Client: One arginine on my target, a cupin domain-containing protein from Alphaproteobacteria, has several parts of my minibinder gathered around it.

The target sequence is MARTMRRGEARVLDLPGRIATEVASAATGASSSTVRLVEIAPGTTSRGPHLHDGFEEVIHVLEGTGVLRTDGGDHPLAPGDTALVPSGERHQTVNTGDVTLALFCVFPVADIRPGTREFESWDSA

The starting binder is QNLPDKPLEDITEEDREKLRDYIRYLKEEKGLSENELFIFGHNYAYYRLGYVPTQKKFRKLFEKLQ

A model of the two together, with the target as the first chain:
């Protein structure tokens, strides 16, 4: 049966380098999707490089400006832009602006944790 | 199928020891700074062990593990 989630009711994940409001996932009863509203404050050291093994990530920019940093180079992010990060591609979302970088992030799995790999630096393997 | 979503307060003795060992490894073998130890310890608890901490709650645990 379909159900709705008020944003104010969604679980807020206080994670290093960002706040993630998890509006859909296994925790909300989803079987095959995770959706997070990710907010990165200006001047905040971003989360380190990471990848998703076994699934892609779609990132849509709601507000602010930034860079999607990858092993292959930097990709500018502006409101209305959509990025696709393939499975296995290391990336880092960096706020380069003076307002919150707000992202709408979609993953085609209900729990992203088993497939997420964090790196200490761009030089680590 | 999915990792459990556990409050950090429910951390078992087994998982506490895994977290301590991981932090020690990062410090001794990788030479990470205290701030990096905090960040990657937090990530390990969340992504690998299935605990959903806040940074304040994780800070308290992190200080006890050192």
């Amino acid at each position: 049966m379909a159900r709705t989630m008020r944003r104010g009711e969604a679980r807020v994940l206080d994670l290093p380098g960002r706040i993630a409001t998890e509006v859909a996932s296994a925790a909300t009863g989803a079987s095959s999707s995770t959706v997070r509203l990710v907010e990165i404050a200006p001047g905040t050291t971003s989360r380190g490089p990471h990848l998703h093994d076994g699934f892609e990530e779609v990132i849509h920019v709601l507000e602010g400006t930034g860079v999607l940093r990858t092993d292959g180079g930097d990709h500018p992010l502006a409101p209305g832009d959509t990025a696709l990060v393939p499975s296995g591609e290391r990336h880092q979302t960096v706020n380069t602006g003076d307002v919150t970088l707000a992202l709408f992030c979609v993953f085609p799995v209900a729990d992203i944790r088993p497939g997420t790999r964090e790196f200490e630096s761009w030089d680590s393997a | 199928q999915n990792l459990p979503d556990k409050p950090l307060e429910d951390i078992t003795e087994e998982d506490r020891e895994k977290l301590r060992d991981y932090i020690r490894y990062l410090k001794e073998e990788k030479g990470l700074s205290e701030n990096e130890l905090f960040i990657f310890g937090h990530n390990y608890a969340y992504y690998r062990l299935g605990y959903v901490p806040t940074q304040k709650k994780f800070r308290k645990l992190f200080e006890k593990l050192q």

Consultant: That is target Arg113, which meets the binder's N-terminal loop and second helix. Nearby are target Pro16 and an edge running from Glu118 to Glu120. Every structure and binding effect here is a model's prediction, not an experimental finding.

Client: Briefly: p.Asp5Val in the binder, and binding?

Consultant: The prediction is that it impairs it. Asp5, in the N-terminal loop, forms salt bridges with target Arg11 and Arg113. Valine has no charge to offer them, which may be why this design cannot be placed reliably. The start remains the working design.

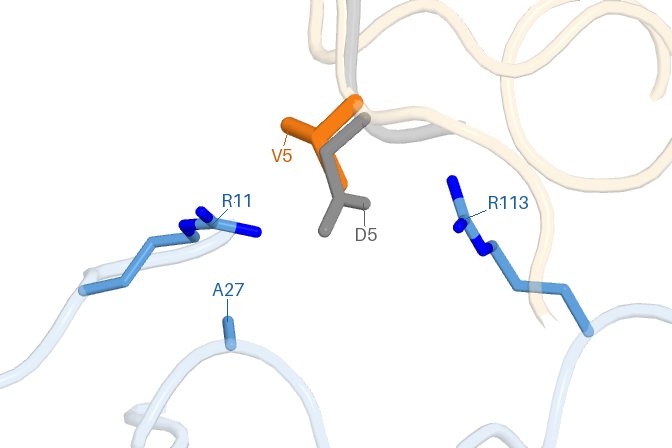
Position 5 in p.Asp5Val near target Arg11 and Arg113, with the old side chain gray, the new one orange and target residues blue. Dashes in these pictures mark polar contacts in a single prediction; the text goes by what most predictions agree on, which may be fewer bonds.

Client: What is the expected affinity change for p.Ile39Leu/p.Arg48Phe?

Consultant: A decrease, with the binding arrangement uncertain. In helix 2, Ile39 rests against target Pro16, while Arg48 hydrogen-bonds to the backbone of target Arg113, Pro114 and Thr116. Phenylalanine cannot make those bonds, though either substitution could be responsible.

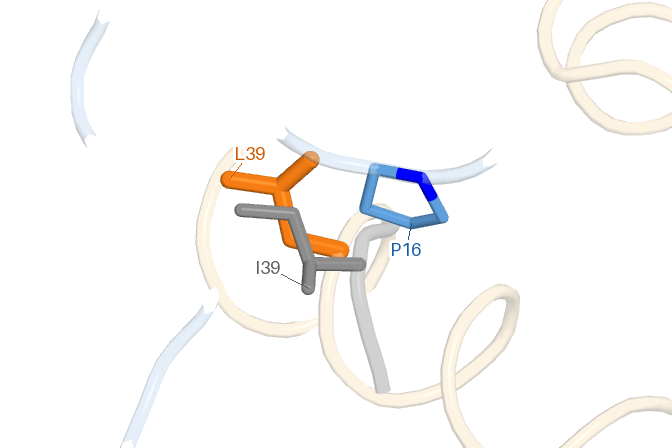
p.Ile39Leu beside target Pro16, overlaid on the earlier design's pose.

Client: Is p.Asn2Ile likely to strengthen binding?

Consultant: Yes, the predicted gain is large. Asn2, in the N-terminal loop, lies against target Asp111; isoleucine instead settles against target Ala26 and Ala110. Their methyl groups plausibly suit a hydrocarbon side chain better than a polar amide. This becomes the working design.

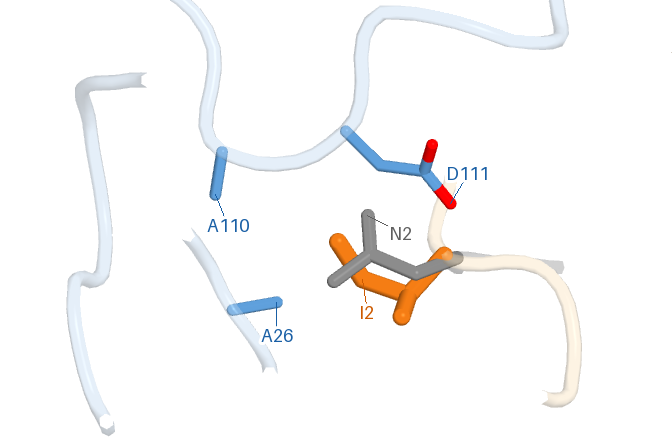
p.Asn2Ile with target Ala26, Ala110 and Asp111.

Client: Before I put p.Phe40His/p.Thr54Ser on the order sheet, does it hurt binding?

Consultant: Yes, predicted binding suffers badly. Phe40 in helix 2 covers target Glu118, Phe119 and Glu120; the smaller, more polar histidine keeps only Glu120. Loop residue 54 goes from no stable contact to grazing target Asp14. Binder Pro53 gains target Leu13 and Leu15, but Asp5 loses its bridge to target Arg113. Reduced ring coverage may matter, though the pair obscures the cause.

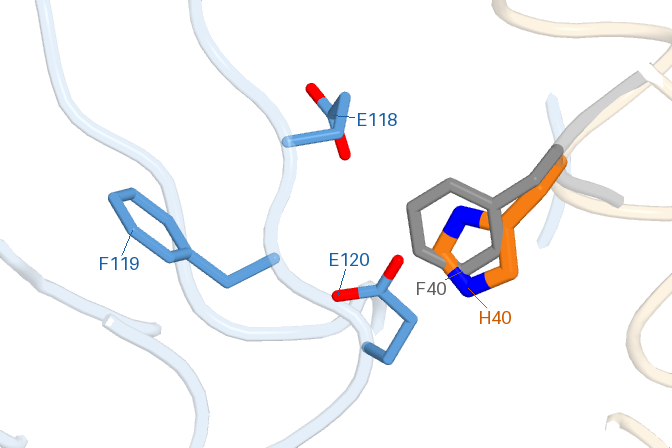
p.Phe40His against target Glu118, Phe119 and Glu120.

Client: Is p.Arg48Val expected to be affinity-enhancing or affinity-reducing?

Consultant: Expected to be strongly reducing, with no dependable placement. In the working design, Arg48 reaches from helix 2 to the backbone of target Arg113 and Thr116. Valine, like the earlier phenylalanine, has no side-chain hydrogen-bond donor, suggesting those bonds matter.

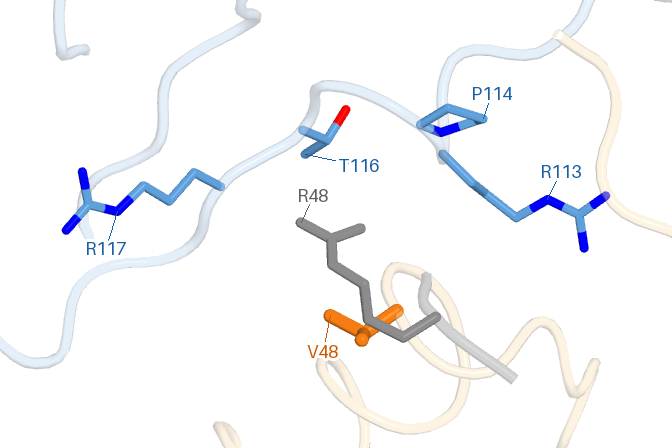
p.Arg48Val near target Arg113, Pro114 and Thr116.

Client: In brief, what does p.Gly50Lys do to binding?

Consultant: It impairs it severely in the model, leaving the complex unresolved. Gly50, in the loop after helix 2, only skims target Arg113. Lysine could crowd or repel that arginine, or strain a turn that needs glycine.

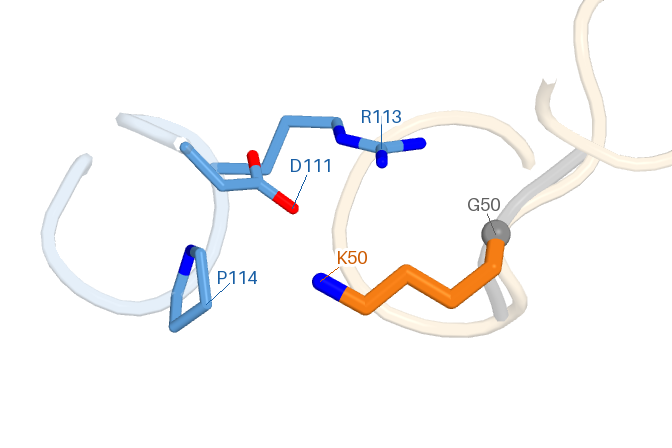
p.Gly50Lys near target Asp111, Arg113 and Pro114, overlaid on the earlier design's pose.

Client: What affinity change is expected for p.Asp5Glu/p.Leu32Phe?

Consultant: A large decrease. The longer Glu5 keeps the salt bridge to target Arg11 but loses Arg113 and approaches the like-charged target Glu22. Loop residue 32 touches target Glu120 as either leucine or phenylalanine. Misplaced charge is a reasonable suspect, but phenylalanine is not cleared.

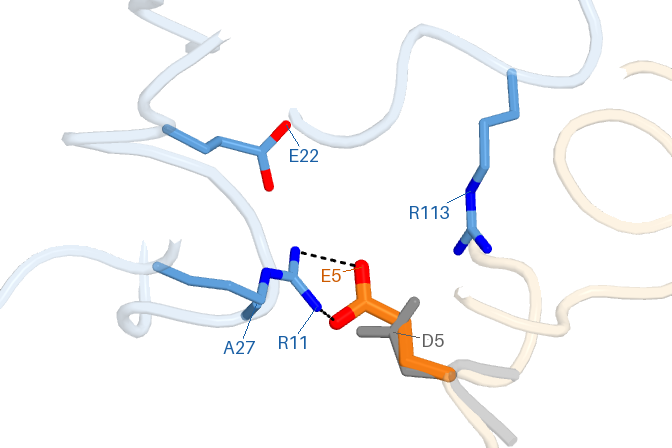
p.Asp5Glu among target Arg11, Glu22 and Arg113.

Client: Is p.Gln1Asp/p.His42Ala likely to strengthen binding?

Consultant: No, it probably weakens it greatly. The terminal Gln1 leans on target Pro114, whereas aspartate only brushes that residue and target Asp111, another acid. In helix 2, Ala42 still meets target Pro16, with less surface than histidine. Binder Ile2 also slips from target Ala110, and Tyr47 from target Glu118. The substitutions' shares cannot be separated.

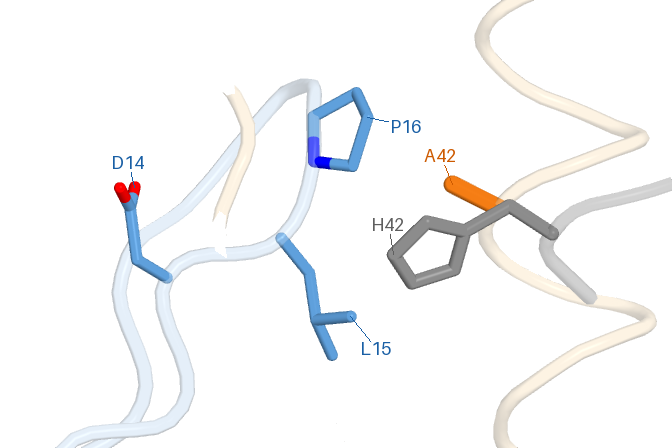
p.His42Ala beside target Asp14, Leu15 and Pro16.

Client: Before I order p.Gln1Asn, does it hurt binding?

Consultant: Yes, predicted binding suffers. Asparagine keeps the amide on a shorter arm and still touches target Pro114, so the contacts do not explain the decline.

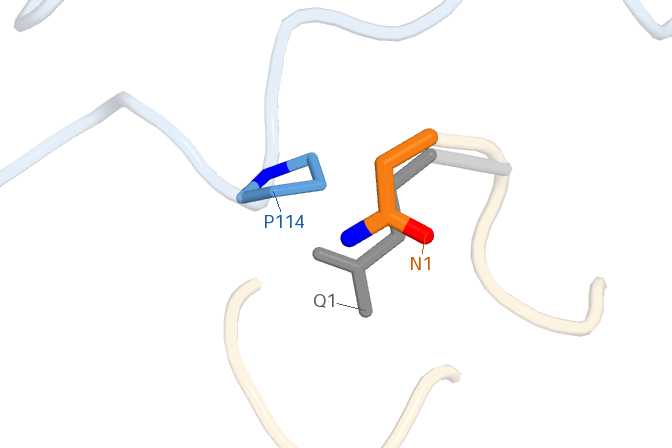
p.Gln1Asn next to target Pro114.

Client: Should p.Ile2Val/p.Gly50Gln enhance or reduce affinity?

Consultant: It is expected to reduce it sharply, and no trustworthy complex emerges. Valine offers target Ala26 and Ala110 less hydrocarbon, while glutamine adds bulk beside target Arg113. Both replacements of Gly50 accompany losses, hinting at space or backbone shape beyond charge alone, though valine may contribute here.

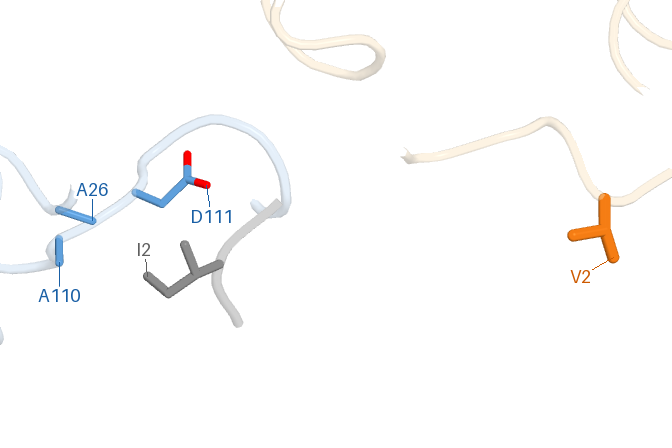
p.Ile2Val near target Ala26, Ala110 and Asp111, overlaid on the earlier design's pose.

Client: Briefly: p.Phe40Tyr and binding?

Consultant: Heavily impaired, by prediction. Tyrosine adds just a hydroxyl to the ring lying along target Glu118, Phe119 and Glu120, yet the binder's position becomes uncertain. As with histidine, a more polar ring may fit this surface poorly.

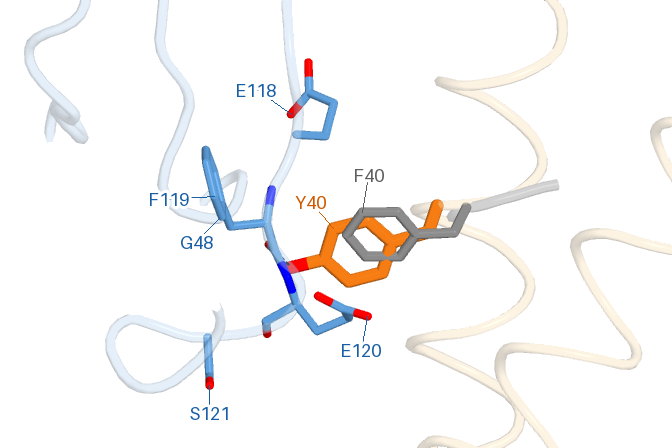
p.Phe40Tyr with target Gly48 and Glu118 through Ser121.

Client: What is the expected affinity change for p.Leu3Gln?

Consultant: A steep decrease. This loop position keeps its backbone hydrogen bonds to target Asp111 and Arg113 and its contact with target Pro114. However, glutamine no longer nestles against Arg113, and binder Pro4 loses its backbone bond there. Leucine's nonpolar bulk seems to hold the loop against the arginine.

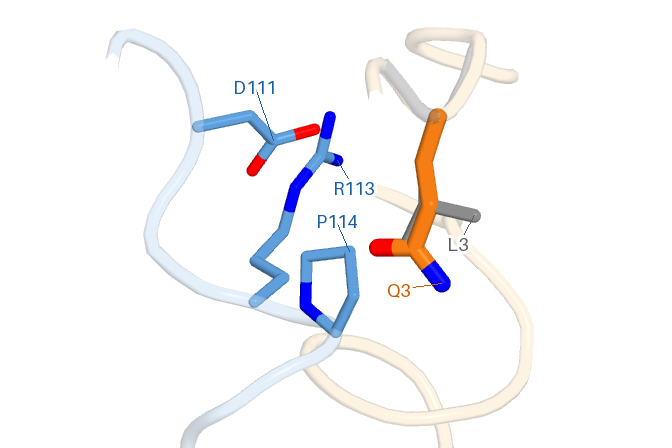
p.Leu3Gln beside target Asp111, Arg113 and Pro114.

Client: Is p.Tyr46Glu likely to strengthen binding?

Consultant: No, it probably weakens it considerably. Tyr46 in helix 2 presses against target Leu15 and Arg113 and hydrogen-bonds to target Arg36. Glutamate forms a salt bridge with Arg36 but gives up the ring's contacts, and binder Ile2 leaves its alanine patch. The charge pair apparently cannot replace that packing.

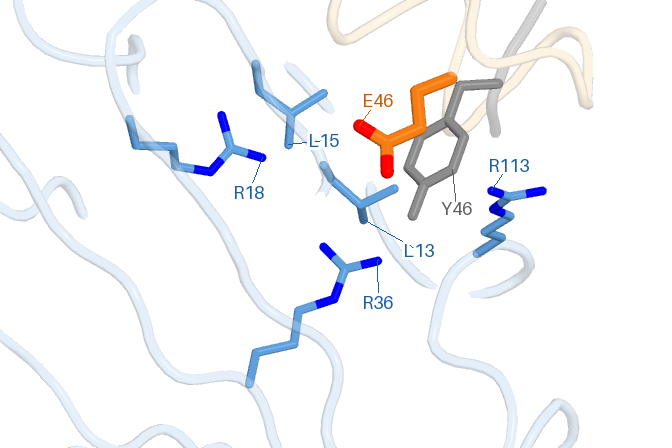
p.Tyr46Glu among target Leu15, Arg36 and Arg113.

Client: Before p.Phe40Pro/p.Tyr46Glu goes on the order sheet, does it hurt binding?

Consultant: Yes, predicted binding suffers greatly, and the docking is unreliable. Helix 2 loses the rings facing target Phe119 and Leu15, and proline may distort the helix itself. Since p.Tyr46Glu does poorly alone, proline's contribution is unclear.

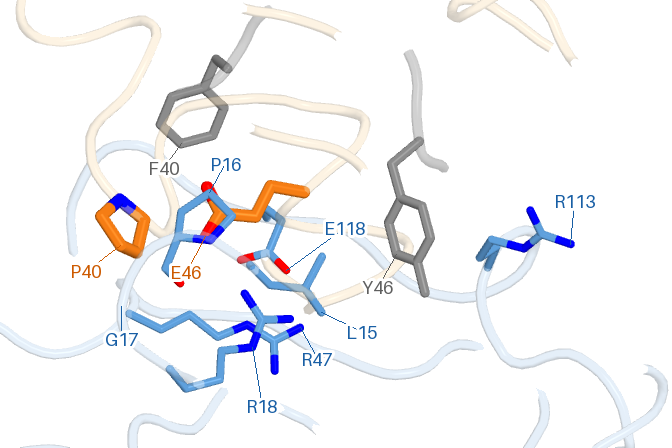
p.Phe40Pro/p.Tyr46Glu near target Leu15, Arg113 and Glu118, overlaid on the earlier design's pose.

Client: Is p.Ile39Val/p.Phe40Tyr expected to enhance or reduce affinity?

Consultant: Expected to reduce it markedly, without a credible bound arrangement. Valine shortens the side chain facing target Pro16, and tyrosine puts a hydroxyl on the ring facing target Phe119. Tyrosine alone gives a large loss, so this reveals little about valine.

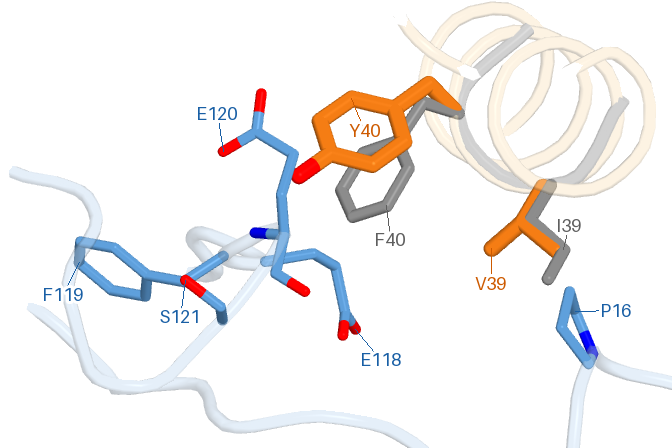
p.Ile39Val/p.Phe40Tyr near target Pro16 and Glu118 through Ser121, overlaid on the earlier design's pose.

Client: In short, how does p.Tyr47Glu/p.Val52Arg affect binding?

Consultant: The model has it badly impaired and cannot settle on a placement. Binder Tyr47, in helix 2, hydrogen-bonds to target Arg18, Arg47 and Glu118 and lies against target Arg113, Thr116 and Glu118. Glutamate removes the ring and could repel Glu118. Loop residue Val52 lightly touches target Arg11, Leu13 and Arg113, where another arginine could also be repelled. Either might account for the loss.

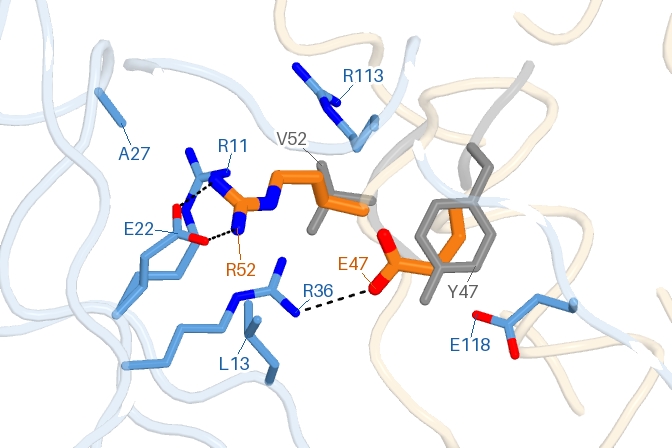
p.Tyr47Glu/p.Val52Arg with target Arg11, Leu13, Arg113 and Glu118.

Client: What affinity change should I expect from p.Pro4Lys?

Consultant: A predicted decrease. Pro4's backbone accepts a hydrogen bond from target Arg113, whereas lysine makes no lasting target contact. Proline's rigidity may hold the loop in position for that bond.

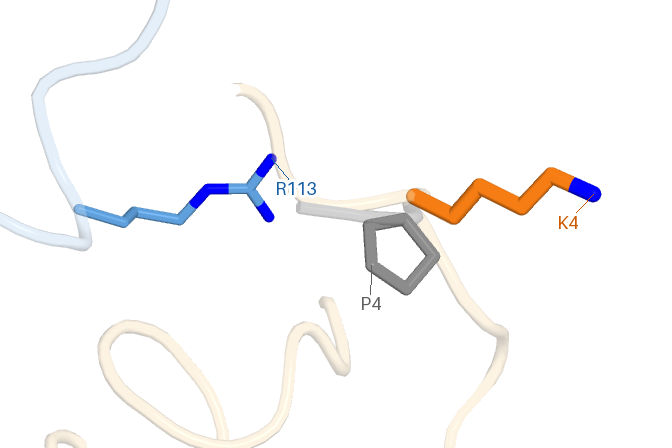
p.Pro4Lys near target Arg113.

Client: Is p.Gln1Lys/p.Pro4Lys likely to strengthen binding?

Consultant: No, it probably weakens it. Lys1 preserves glutamine's contact with target Pro114, but Lys4 again disengages. Binder His42 gains a bond to target Asp14's backbone, while Ile2 trades target Ala110 for Asp111. Losing proline could be explanation enough. The working design still carries only p.Asn2Ile.

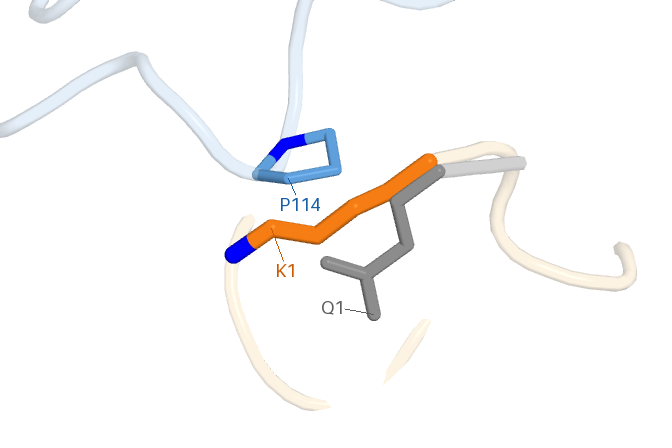
p.Gln1Lys beside target Pro114.

Client: Before I order p.Pro53Gly/p.Thr54Ser, does it hurt binding?

Consultant: No, it helps substantially in the prediction, and both substitutions enter the working design. These loop positions before helix 3 go from no stable contact to just grazing target Asp14. Elsewhere, binder Asn43 gains a hydrogen bond to target Arg18, Tyr46 reaches target Leu13, and Leu26 meets target Glu120, although Tyr47 loses its bond to target Glu118. A more flexible loop may let the helices seat better. Neither substitution is tested alone, so neither takes sole credit.

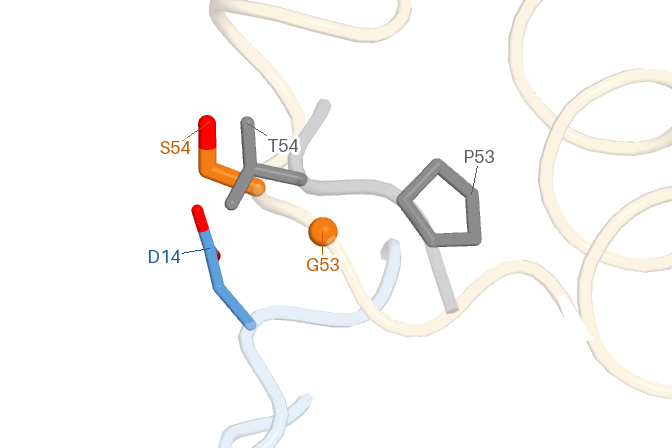
p.Pro53Gly/p.Thr54Ser near target Asp14.

Client: Which design is best overall?

Consultant: The one carrying p.Asn2Ile/p.Pro53Gly/p.Thr54Ser. Its predicted binding is far better than the start's, and its interface is modelled with confidence.

Its sequence is QILPDKPLEDITEEDREKLRDYIRYLKEEKGLSENELFIFGHNYAYYRLGYVGSQKKFRKLFEKLQ

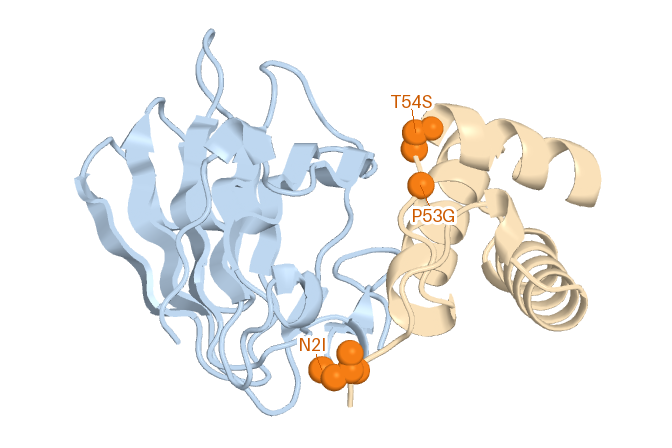
The final complex, with the target pale blue, the binder pale orange and side chains that differ from the start as orange spheres.

Client: What does this target want from a binder?

Consultant: The predictions favor a close fit around target Arg113. In the binder's N-terminal loop, that means nonpolar Ile2 against the target's alanines, Leu3 and rigid Pro4 supporting backbone bonds, and a short acid, Asp5, bridging target Arg11 and Arg113.

In helix 2, they favor a nonpolar ring at Phe40, Tyr46 for both packing and hydrogen bonding, and Arg48 donating bonds to the target backbone. Binder Tyr47 is well connected, and Ile39 and His42 cover target Pro16, though all are changed only in pairs. Binder Asn43 bonds to target Arg18 and Glu118, and Gln55 to target Asp14 and Leu15, but neither is varied. Beyond helix 2, Gly50 and the Gly53/Ser54 pair are preferred.

The predictions argue against shortening Gln1, making positions 3 or 40 more polar, removing the charge at 5, adding bulk at 50, or trading Tyr46's ring for a salt bridge.